Scientist: The target is a DUF1905 domain-containing protein from Prolixibacteraceae, and the binder is an 88-residue minibinder.
Target sequence: MTKKFKFEATLINGPFKGVYAEFPFDSHKEFGTKRHVWCQVSIDGHVVSMNLLPNGKGGHWLHLKKEIRDKIGKREGDNITIELQQAPKPRTVEIPDYLQWLLDNDCDMKKYFDKLPISGKKFWIQHIEESKNDDTKVERVNRFFEFLHKHYAHKS
Starting binder sequence: MWSESVRKRLGPEGVKLLEEVNEKLIKSGPRNRSRQNVLLYAFLIIESGDPRKIPRLEKRLSKALSPEEVREFIERLRREAEEKRRRR

The predicted pose of the binder on its target:
Amino acid sequence: MTKKFKFEATLINGPFKGVYAEFPFDSHKEFGTKRHVWCQVSIDGHVVSMNLLPNGKGGHWLHLKKEIRDKIGKREGDNITIELQQAPKPRTVEIPDYLQWLLDNDCDMKKYFDKLPISGKKFWIQHIEESKNDDTKVERVNRFFEFLHKHYAHKS
Amino acid sequence: MWSESVRKRLGPEGVKLLEEVNEKLIKSGPRNRSRQNVLLYAFLIIESGDPRKIPRLEKRLSKALSPEEVREFIERLRREAEEKRRRR
């Protein structure tokens, strides 16, 4: 269940010359953690996803990067209206350099890889990375490319 | 085309070496799996600086390239792996 929050905040200066908006509720109570909370946020109607960050003083705040501030036309001292909802953290796939190299050199295999869902990419990459030696790693990469070809060739 | 991370790990000479061997293997015939294995072993050798798999790579190359081409590639590969170890 995901609760929506709506509030106003005044933009303030913070660490590393950053500009922040404080979250006025108790994040630990609301989200069950004192750490980062991934959120979908609307800031004066501009929708973006970002972390709700611990502020080092027992609370949390949003870091509004310059790109966002320029988009909404706001700066330190200005008021903004925020709607915020916790969201599932997006899962990114970290592709090992050697695998990225191989895909870059095989356009058909790159096409099939791009069609593979993120969960499948993570499974195979973890399987390849768990190998104990280079020979096993090469064999697992071979099996992966065979799998990709079998499942995605001629399925444009 | 090449990611900055890959170019950084291999260095400009490492990238050039792998591109050249890739081109030679394509010209020698449709051996995508063998070419893939050569590229992967070569990448891993250069990245780690570990020469222990060079003989296996040499054996694979000998099936597709002339003895002179194999000798040149292996010599350059060994040099790249040695430089990687020295930078540590």
């Amino acid at each position: 269940m995901t609760k929506k929050f709506k509030f106003e905040a005044t933009l303030i200066n913070g660490p590393f010359k950053g500009v922040y908006a404080e979250f006025p509720f108790d994040s630990h109570k609301e989200f069950g953690t004192k750490r980062h909370v991934w959120c979908q946020v609307s800031i004066d109607g501009h929708v973006v996803s970002m972390n709700l960050l611990p502020n080092g003083k027992g609370g949390h705040w949003l870091h509004l990067k310059k790109e966002i501030r320029d988009k909404i036309g706001k700066r330190e001292g200005d008021n903004i209206t925020i709607e915020l909802q916790q969201a599932p953290k997006p899962r990114t796939v970290e592709i090992p350099d050697y695998l990225q190299w191989l895909l870059d050199n095989d356009c058909d295999m790159k096409k099939y890889f791009d069609k593979l869902p993120i969960s499948g990419k993570k499974f195979w990459i973890q399987h390849i990375e768990e190998s104990k030696n280079d020979d096993t790693k090469v064999e697992r990469v071979n099996r992966f490319f065979e799998f990709l070809h079998k499942h995605y060739a001629h399925k444009s | 085309m090449w990611s900055e991370s890959v170019r950084k790990r291999l260095g400009p000479e490492g990238v050039k070496l792998l591109e050249e061997v890739n081109e030679k293997l394509i010209k020698s015939g449709p051996r995508n799996r063998s070419r893939q294995n050569v590229l992967l072993y070569a990448f891993l050798i250069i990245e780690s600086g570990d020469p222990r798999k060079i003989p296996r790579l040499e054996k694979r190359l000998s099936k597709a390239l002339s003895p002179e081409e194999v000798r040149e590639f292996i010599e350059r590969l060994r040099r790249e792996a040695e430089e990687k170890r020295r930078r540590r």
How does this design sit on the target?

Colleague: Binder helix 3 runs through the middle of the interface. Its Leu40 reaches target Tyr98, Leu102, Val138 and Val141, while Phe43 packs against target Asp97, Tyr98 and Trp101. Binder Trp2, Val6, Leu18 and Leu39 also touch target Trp101. Around this greasy centre lie charges: binder Arg9 pairs with target Asp97, Arg33 with Glu146, and Lys53 and Arg56 with Asp135. Nothing here is measured; the structures and the outcomes are all computed predictions.

Scientist: Trial 1 is p.Leu18Ala/p.Asn22Ser, both on binder helix 2. What happens?

Colleague: p.Leu18Ala/p.Asn22Ser scores below the baseline, which stays as it was. Leu18 packs on target Trp101 and Asn22 hydrogen-bonds to target Asn105. The variant's pose is too uncertain to show what replaces them. Both new side chains are smaller, so lost reach is a plausible reason, though the two changes can't be separated.

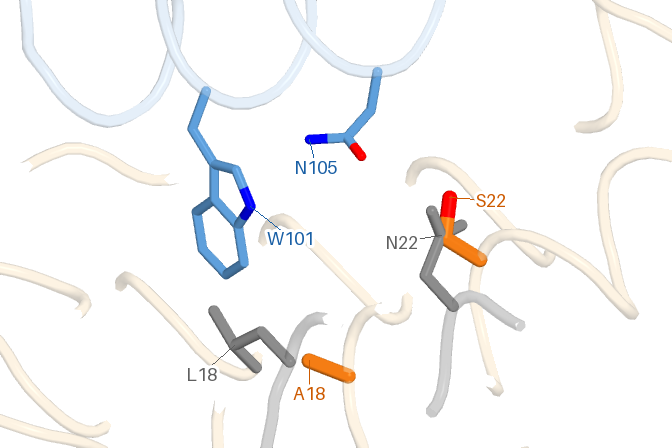
Close-up of p.Leu18Ala/p.Asn22Ser, with old side chains gray, new ones orange, and target Trp101 and Asn105 blue. Dashes in these pictures mark polar contacts in a single prediction; the text follows the consensus of the predictions, so the two can differ.

Scientist: Trial 2 moves to helix 3 with p.Leu39Glu/p.Tyr41Trp. Does the surface accept an acid and a larger ring?

Colleague: The pair scores below the baseline, so neither mutation is kept. Leu39 packs on target Trp101; Tyr41 hydrogen-bonds to target Asp135 and packs on Val138. The new contacts can't be read with confidence. A likely problem is a charged Glu where Leu met an aromatic ring, while Trp may not replace Tyr's polar contact.

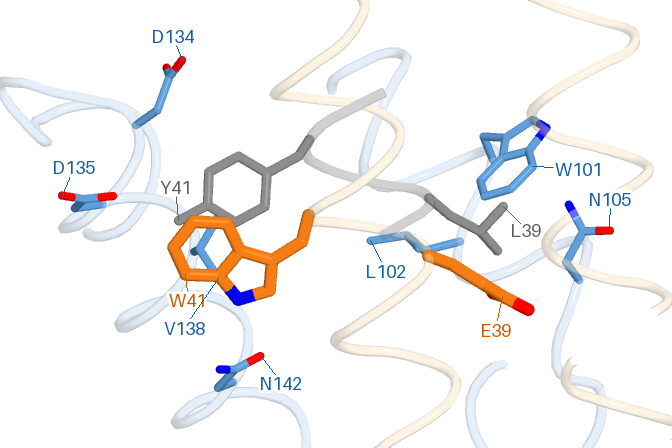
Close-up of p.Leu39Glu/p.Tyr41Trp, with target Trp101, Leu102, Asn105, Asp134, Asp135, Val138 and Asn142.

Scientist: Trial 3 is p.Arg9Lys/p.Asn37Asp, on helices 1 and 3. Same charge at one position, a new one at the other?

Colleague: This trial scores above the baseline and becomes the new one. Lys9 keeps both the packing and the salt bridge to target Asp97. Asp37 keeps the hydrogen bond to target Asn142 but loses the packing on Val138. Elsewhere, binder Arg35 gains a hydrogen bond to the backbone of target Asn105, and Lys53 now packs on Asp135. Those gains may help, but the contacts don't say which mutation matters.

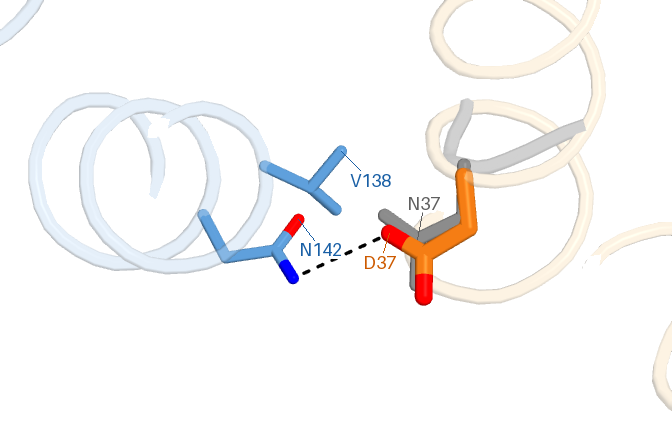
Close-up of p.Asn37Asp, with target Val138 and Asn142.

Scientist: Trial 4 is p.Trp2Leu/p.Ser5His/p.Leu44His, spread over the first loop, helix 1 and helix 3. How does it do?

Colleague: The triple mutation scores far below the baseline and is dropped. Before it, Trp2 packs on target Trp101, Ser5 hydrogen-bonds to Asp97, and Leu44 packs on Asp134 and Lys137. No reliable new contacts can be seen. Losing an aromatic partner for Trp101 may contribute, but three changes at once leave the cause open.

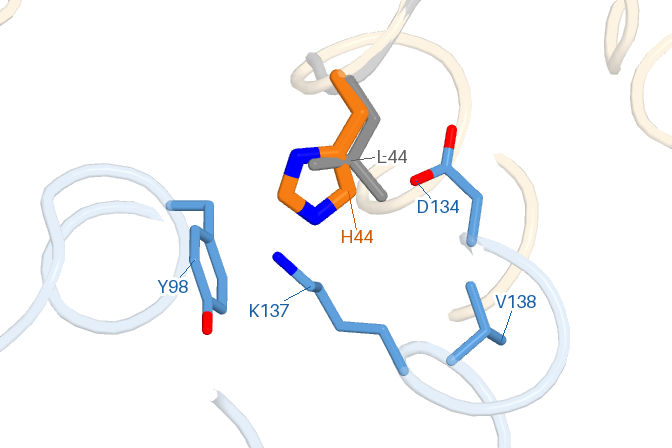
Close-up of p.Leu44His, the variant laid onto the earlier design's pose, with target Tyr98, Asp134, Lys137 and Val138.

Scientist: Trial 5 is p.Arg35Gly/p.Tyr41Phe/p.Phe43Tyr, all on helix 3. Two of these only move a hydroxyl.

Colleague: Even so, the trio scores far below the baseline. Arg35 holds the backbone of target Asn105, Tyr41 bonds to Asp135, and Phe43 packs on Asp97, Tyr98 and Trp101. Gly has no side chain to reach with and Phe can't make Tyr's hydrogen bond, so lost polar contacts are a reasonable suspicion. The modelled pose is too unsure to confirm it.

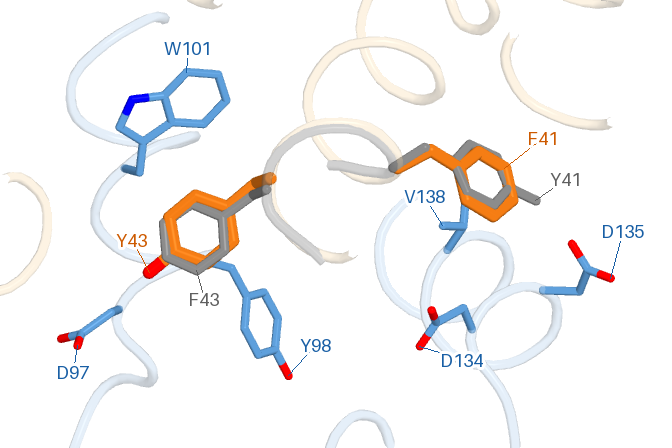
Close-up of p.Tyr41Phe/p.Phe43Tyr, with target Asp97, Tyr98, Trp101, Asp134, Asp135 and Val138.

Scientist: Trial 6 is p.Met1His/p.Phe43His, one at the chain start and one on helix 3. What do the predictions say?

Colleague: They put p.Met1His/p.Phe43His far below the baseline, which doesn't change. Met1 makes only a glancing contact with target Asp104, whereas Phe43 packs on Asp97, Tyr98 and Trp101. His is more polar than Phe, which probably suits that aromatic pocket less well, though the new pose is unclear.

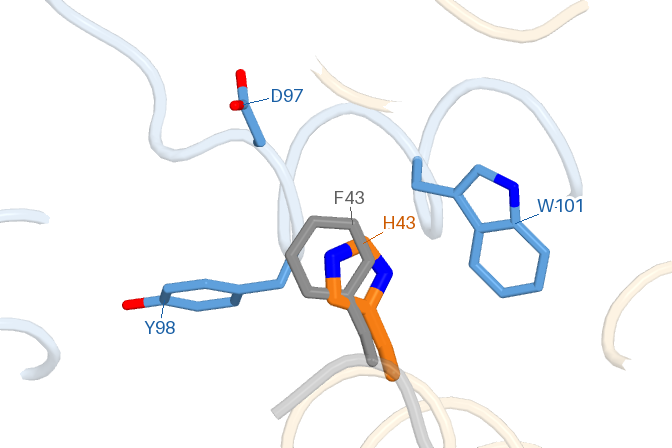
Close-up of p.Phe43His, with target Asp97, Tyr98 and Trp101.

Scientist: Trial 7 is p.Asn32Arg/p.Gln36Asn, also on helix 3. Is there anything for a long basic side chain to find?

Colleague: There is: the pair scores above the baseline and is carried forward. Asn32 has no lasting contact, but Arg32 forms salt bridges with target Asp106 and Asp108 and packs on Met109. Asn36 gives up Gln36's contacts with Asn142 and Phe145 and packs on Leu102 instead. Arg35's bond to Asn105 and Arg56's packing on Asp135 also go. The new charge pairing probably outweighs these losses.

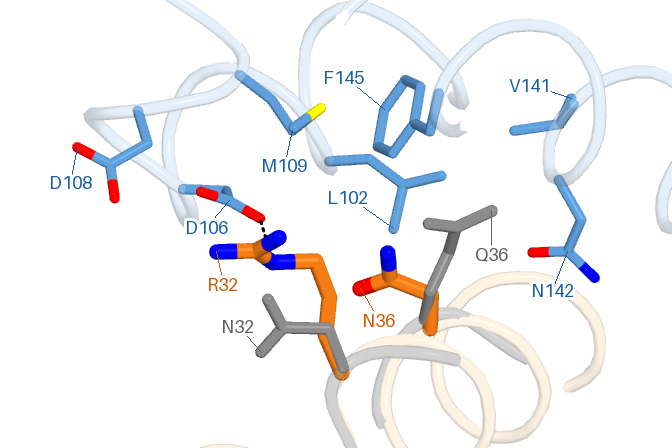
Close-up of p.Asn32Arg/p.Gln36Asn, with target Leu102, Asp106, Asp108, Met109, Val141, Asn142 and Phe145.

Scientist: Trial 8 is p.Arg32Leu/p.Leu44Ile. Does a greasy residue do as well at position 32?

Colleague: No, this one scores far below the baseline. Leu32 only grazes target Asp106, Met109 and Phe145, and can't form a salt bridge. Ile44 touches Asp134 alone, where Leu44 also reaches Tyr98 and Lys137. Binder Arg35 picks up a salt bridge with Asp106, but that doesn't appear to compensate for the charge lost at 32.

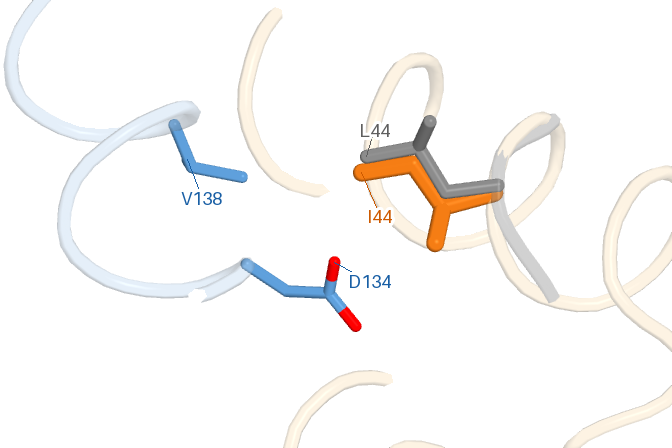
Close-up of p.Leu44Ile, the old binder laid onto the new pose, with target Asp134 and Val138.

Scientist: Trial 9 is p.Asn36Asp/p.Tyr41Glu/p.Phe43Asp, three acids along helix 3. And the outcome?

Colleague: Far below the baseline. Asn36 packs on target Leu102, Tyr41 contacts Asp135 and Val138, and Phe43 sits against Asp97, Tyr98 and Trp101. The new pose isn't dependable, but extra negative charge facing a target surface rich in acids would be expected to repel.

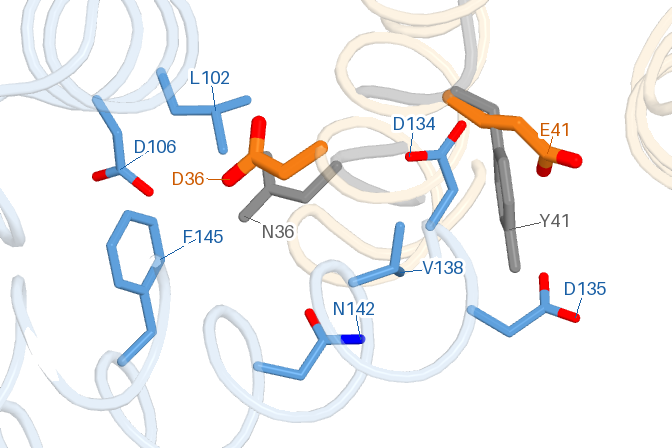
Close-up of p.Asn36Asp/p.Tyr41Glu, the variant laid onto the earlier design's pose, with target Leu102, Asp106, Asp134, Asp135, Val138, Asn142 and Phe145.

Scientist: Trial 10 is p.Arg32Glu/p.Arg56Ser, on helices 3 and 4. What becomes of the two arginines' partners?

Colleague: Both lose out, and the variant scores far below the baseline. Glu32 puts a negative charge close to target Asp106, where Arg32 had paired with Asp106 and Asp108. Ser56 makes no steady contact, so the salt bridge to Asp135 is gone. Repulsion at one site and a lost pairing at the other fit the drop, in unknown shares.

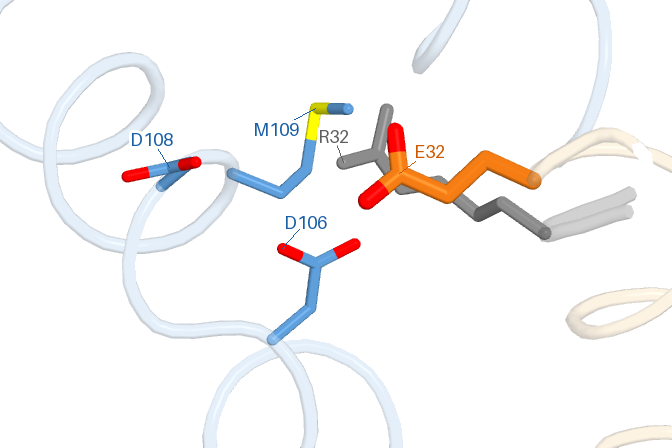
Close-up of p.Arg32Glu, with target Asp106, Asp108 and Met109.

Scientist: Trial 11 is p.Trp2Phe/p.Tyr41Arg/p.Lys53Arg. Where does this go?

Colleague: It scores far above the baseline and takes its place. Phe2 still packs on target Trp101 but leaves Asn105. Arg41 turns Tyr41's hydrogen bond to Asp135 into a salt bridge and keeps packing on Val138, while Arg53 pairs with Asp134 rather than Lys53's partner, Asp135. Asn36 now hydrogen-bonds to Asn142, though Ser5 loses its bond to Asp97. Better charge pairing with the two aspartates is the likeliest reason, but the three mutations aren't tested apart.

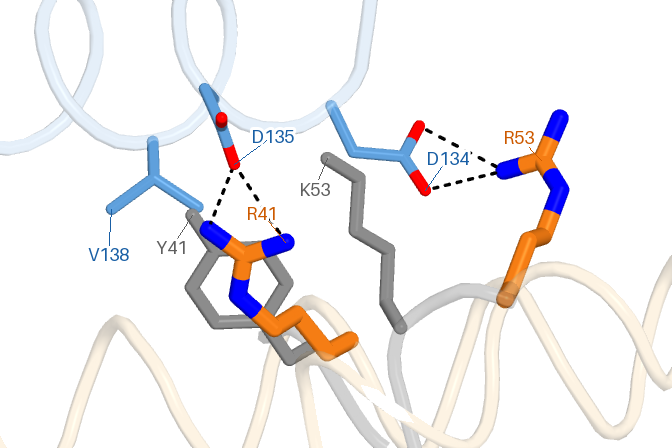
Close-up of p.Tyr41Arg/p.Lys53Arg, with target Asp134, Asp135 and Val138.

Scientist: Trial 12 is p.Leu18Glu/p.Arg32Phe/p.Phe43Leu. How does it compare with that new baseline?

Colleague: It scores far below. Glu18 still packs on target Trp101 and even adds a hydrogen bond to it. Phe32 packs on Met109, Phe145 and Glu146 but gives up the salt bridge with Asp106. Leu43 keeps only Tyr98, losing Asp97 and Trp101. The missing charge pair and aromatic ring may both cost something.

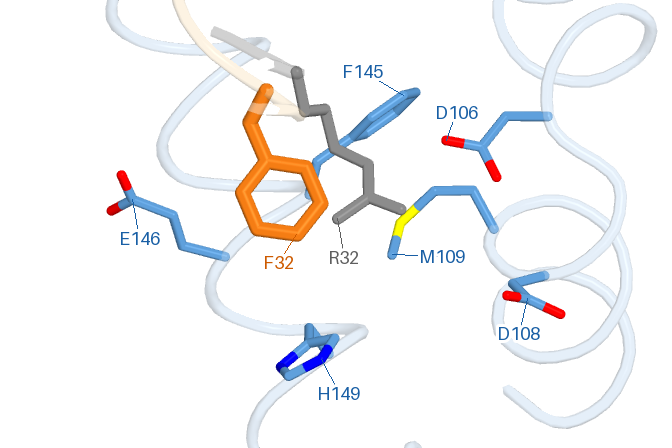
Close-up of p.Arg32Phe, with target Asp106, Asp108, Met109, Phe145, Glu146 and His149.

Scientist: Trial 13 is p.Lys9Arg/p.Asn36Met. Would more grease at 36 help?

Colleague: Apparently not: the pair scores far below the baseline. Met36 touches more of the target, namely Leu102, Val138, Val141, Asn142 and Phe145, but loses the hydrogen bond to Asn142. Arg9 keeps the salt bridge with Asp97. Elsewhere, binder Arg33 loses its salt bridge with Glu146. That loss may matter, yet the contacts don't fully explain so large a drop.

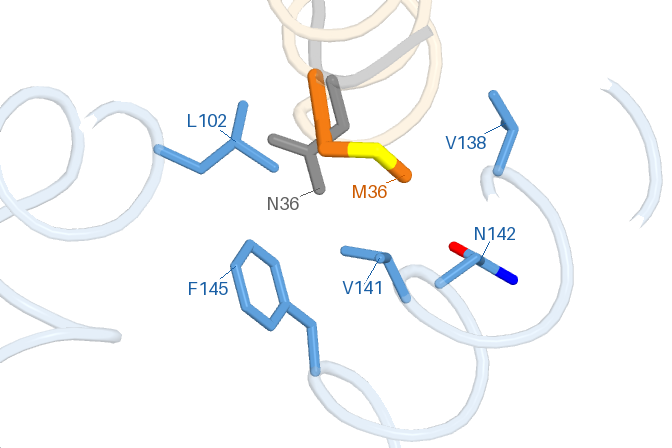
Close-up of p.Asn36Met, with target Leu102, Val138, Val141, Asn142 and Phe145.

Scientist: Trial 14 is p.Asp37Glu/p.Leu40Tyr/p.Arg56His. Is there room for these?

Colleague: The prediction is far below the baseline. Glu37 brings its charge close to target Asp135, whereas Asp37 packs on Val138. Tyr40 gains a hydrogen bond to Asp134 but leaves Lys137, and His56 hardly meets Asp135, ending Arg56's salt bridge. Weaker charge pairing around Asp135 is a fair inference.

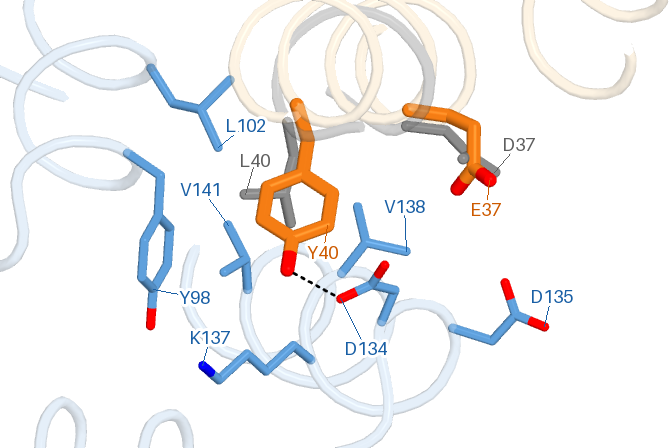
Close-up of p.Asp37Glu/p.Leu40Tyr, with target Tyr98, Leu102, Asp134, Asp135, Lys137, Val138 and Val141.

Scientist: Trial 15 is p.Phe2Trp/p.Arg56Asn, which brings Trp back at position 2. Any benefit?

Colleague: The variant scores below the baseline. Trp2 packs on target Asp104 and Asn105 as well as Trp101, and Ser5 regains its bond to Asp97. Asn56, however, has no steady contact, so Arg56's salt bridge with Asp135 disappears. That lost pairing probably hurts; whether Trp2 itself helps or harms stays unknown.

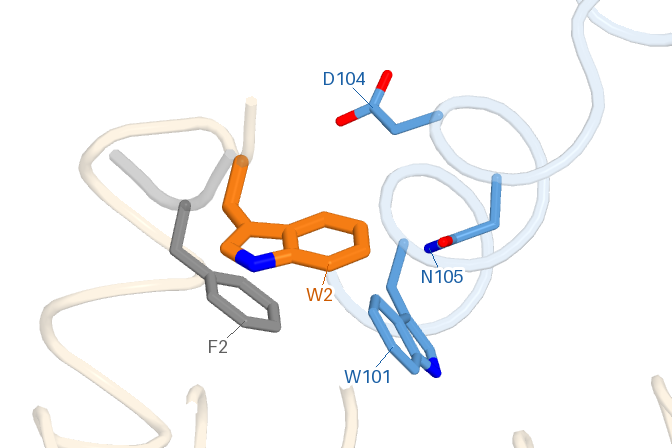
Close-up of p.Phe2Trp, with target Trp101, Asp104 and Asn105.

Scientist: Trial 16 is p.Arg32Lys/p.Leu39Asn/p.Arg60Asn. Can Lys stand in for Arg at 32?

Colleague: Only in part, and the triple mutation scores below the baseline. Lys32 keeps the salt bridge with target Asp106 but not the packing on Met109 and Phe145. Asn39 keeps its backbone hydrogen bond to Trp101 and loses the side-chain packing there and on Leu102. Asn60 drops Arg60's salt bridge with Asp135. Less packing and one fewer charge pair fit the result.

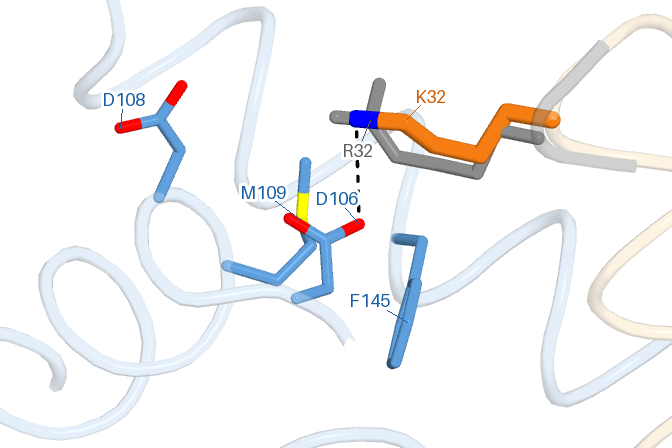
Close-up of p.Arg32Lys, with target Asp106, Asp108, Met109 and Phe145.

Scientist: Trial 17 is p.Leu18Ser/p.Glu19Asp, neighbours on helix 2. Does so small a change register?

Colleague: Strongly: it scores far below the baseline. Ser18 still packs on target Trp101, and position 19 has no steady contact before or after. Farther away, Leu44 leaves Lys137 and Arg60 loses its salt bridge with Asp135. Ser is smaller and more polar than Leu, so a poorer fit to Trp101 is plausible, but the contacts only partly account for the size of the drop.

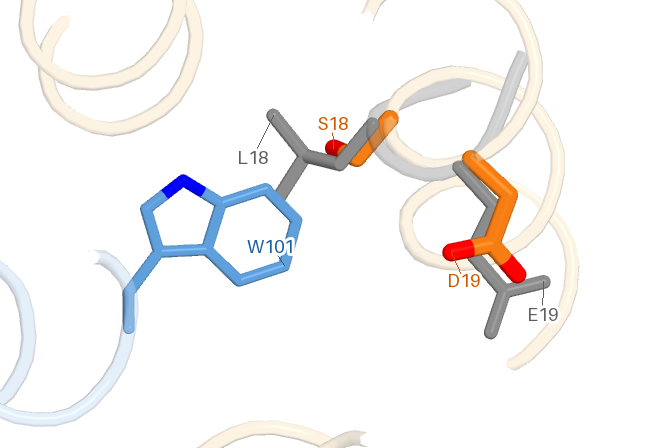
Close-up of p.Leu18Ser/p.Glu19Asp, the old binder laid onto the new pose, with target Trp101.

Scientist: Trial 18 is p.Glu19Arg/p.Leu40Glu/p.Leu44Phe. What do those do?

Colleague: Together they score far below the baseline. Glu40 lies against target Leu102, Val138 and Val141, a poor setting for a charge, which is the likeliest reason. Phe44 keeps Tyr98 and Lys137 and adds Asp134, while Arg19 barely meets Trp101. Asn22 also loses its hydrogen bond to Asn105.

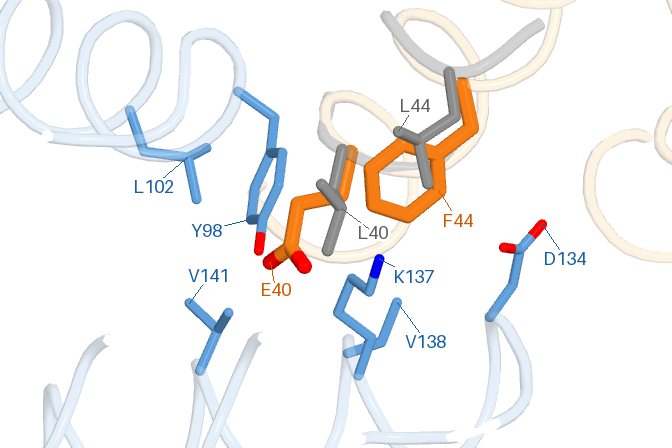
Close-up of p.Leu40Glu/p.Leu44Phe, with target Tyr98, Leu102, Asp134, Lys137, Val138 and Val141.

Scientist: So which design comes out on top?

Colleague: The one from trial 11, which scores far above the start. It carries p.Trp2Phe/p.Arg9Lys/p.Asn32Arg/p.Gln36Asn/p.Asn37Asp/p.Tyr41Arg/p.Lys53Arg.
Best binder sequence: MFSESVRKKLGPEGVKLLEEVNEKLIKSGPRRRSRNDVLLRAFLIIESGDPRRIPRLEKRLSKALSPEEVREFIERLRREAEEKRRRR

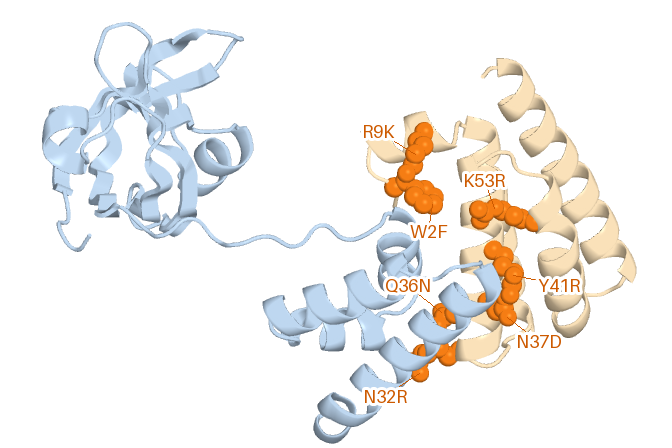
The whole final complex, with the target pale blue, the binder pale orange, and the side chains that differ from the start as orange spheres.

Scientist: What does this target want from a binder, then?

Colleague: The predictions favor a greasy centre ringed by positive charge. Around target Tyr98 and Trp101, they favor keeping Phe43, Leu18, Leu39 and Leu40: every replacement tried there scores lower, though always alongside another mutation. Leu44 follows the same pattern. Position 2 seems to need an aromatic ring, with Phe or Trp both able to pack on Trp101.

Around that centre, the target's acids call for basic partners. Arg32 suits Asp106, and Leu, Glu, Phe and Lys all come in trials that score lower, Lys with a smaller drop. Arg41, Arg53, Arg56 and Arg60 face Asp134 and Asp135, and either Lys or Arg at position 9 can pair with Asp97. Position 36 does best as Asn, which can bond to Asn142.

What to avoid is acid near Asp106 or Asp135, charge in the greasy centre, and short side chains where an arginine pairs. Extra contact alone is no guide, as Met36 shows. Since mutations come in groups, each of these lessons is a lean, not a proof.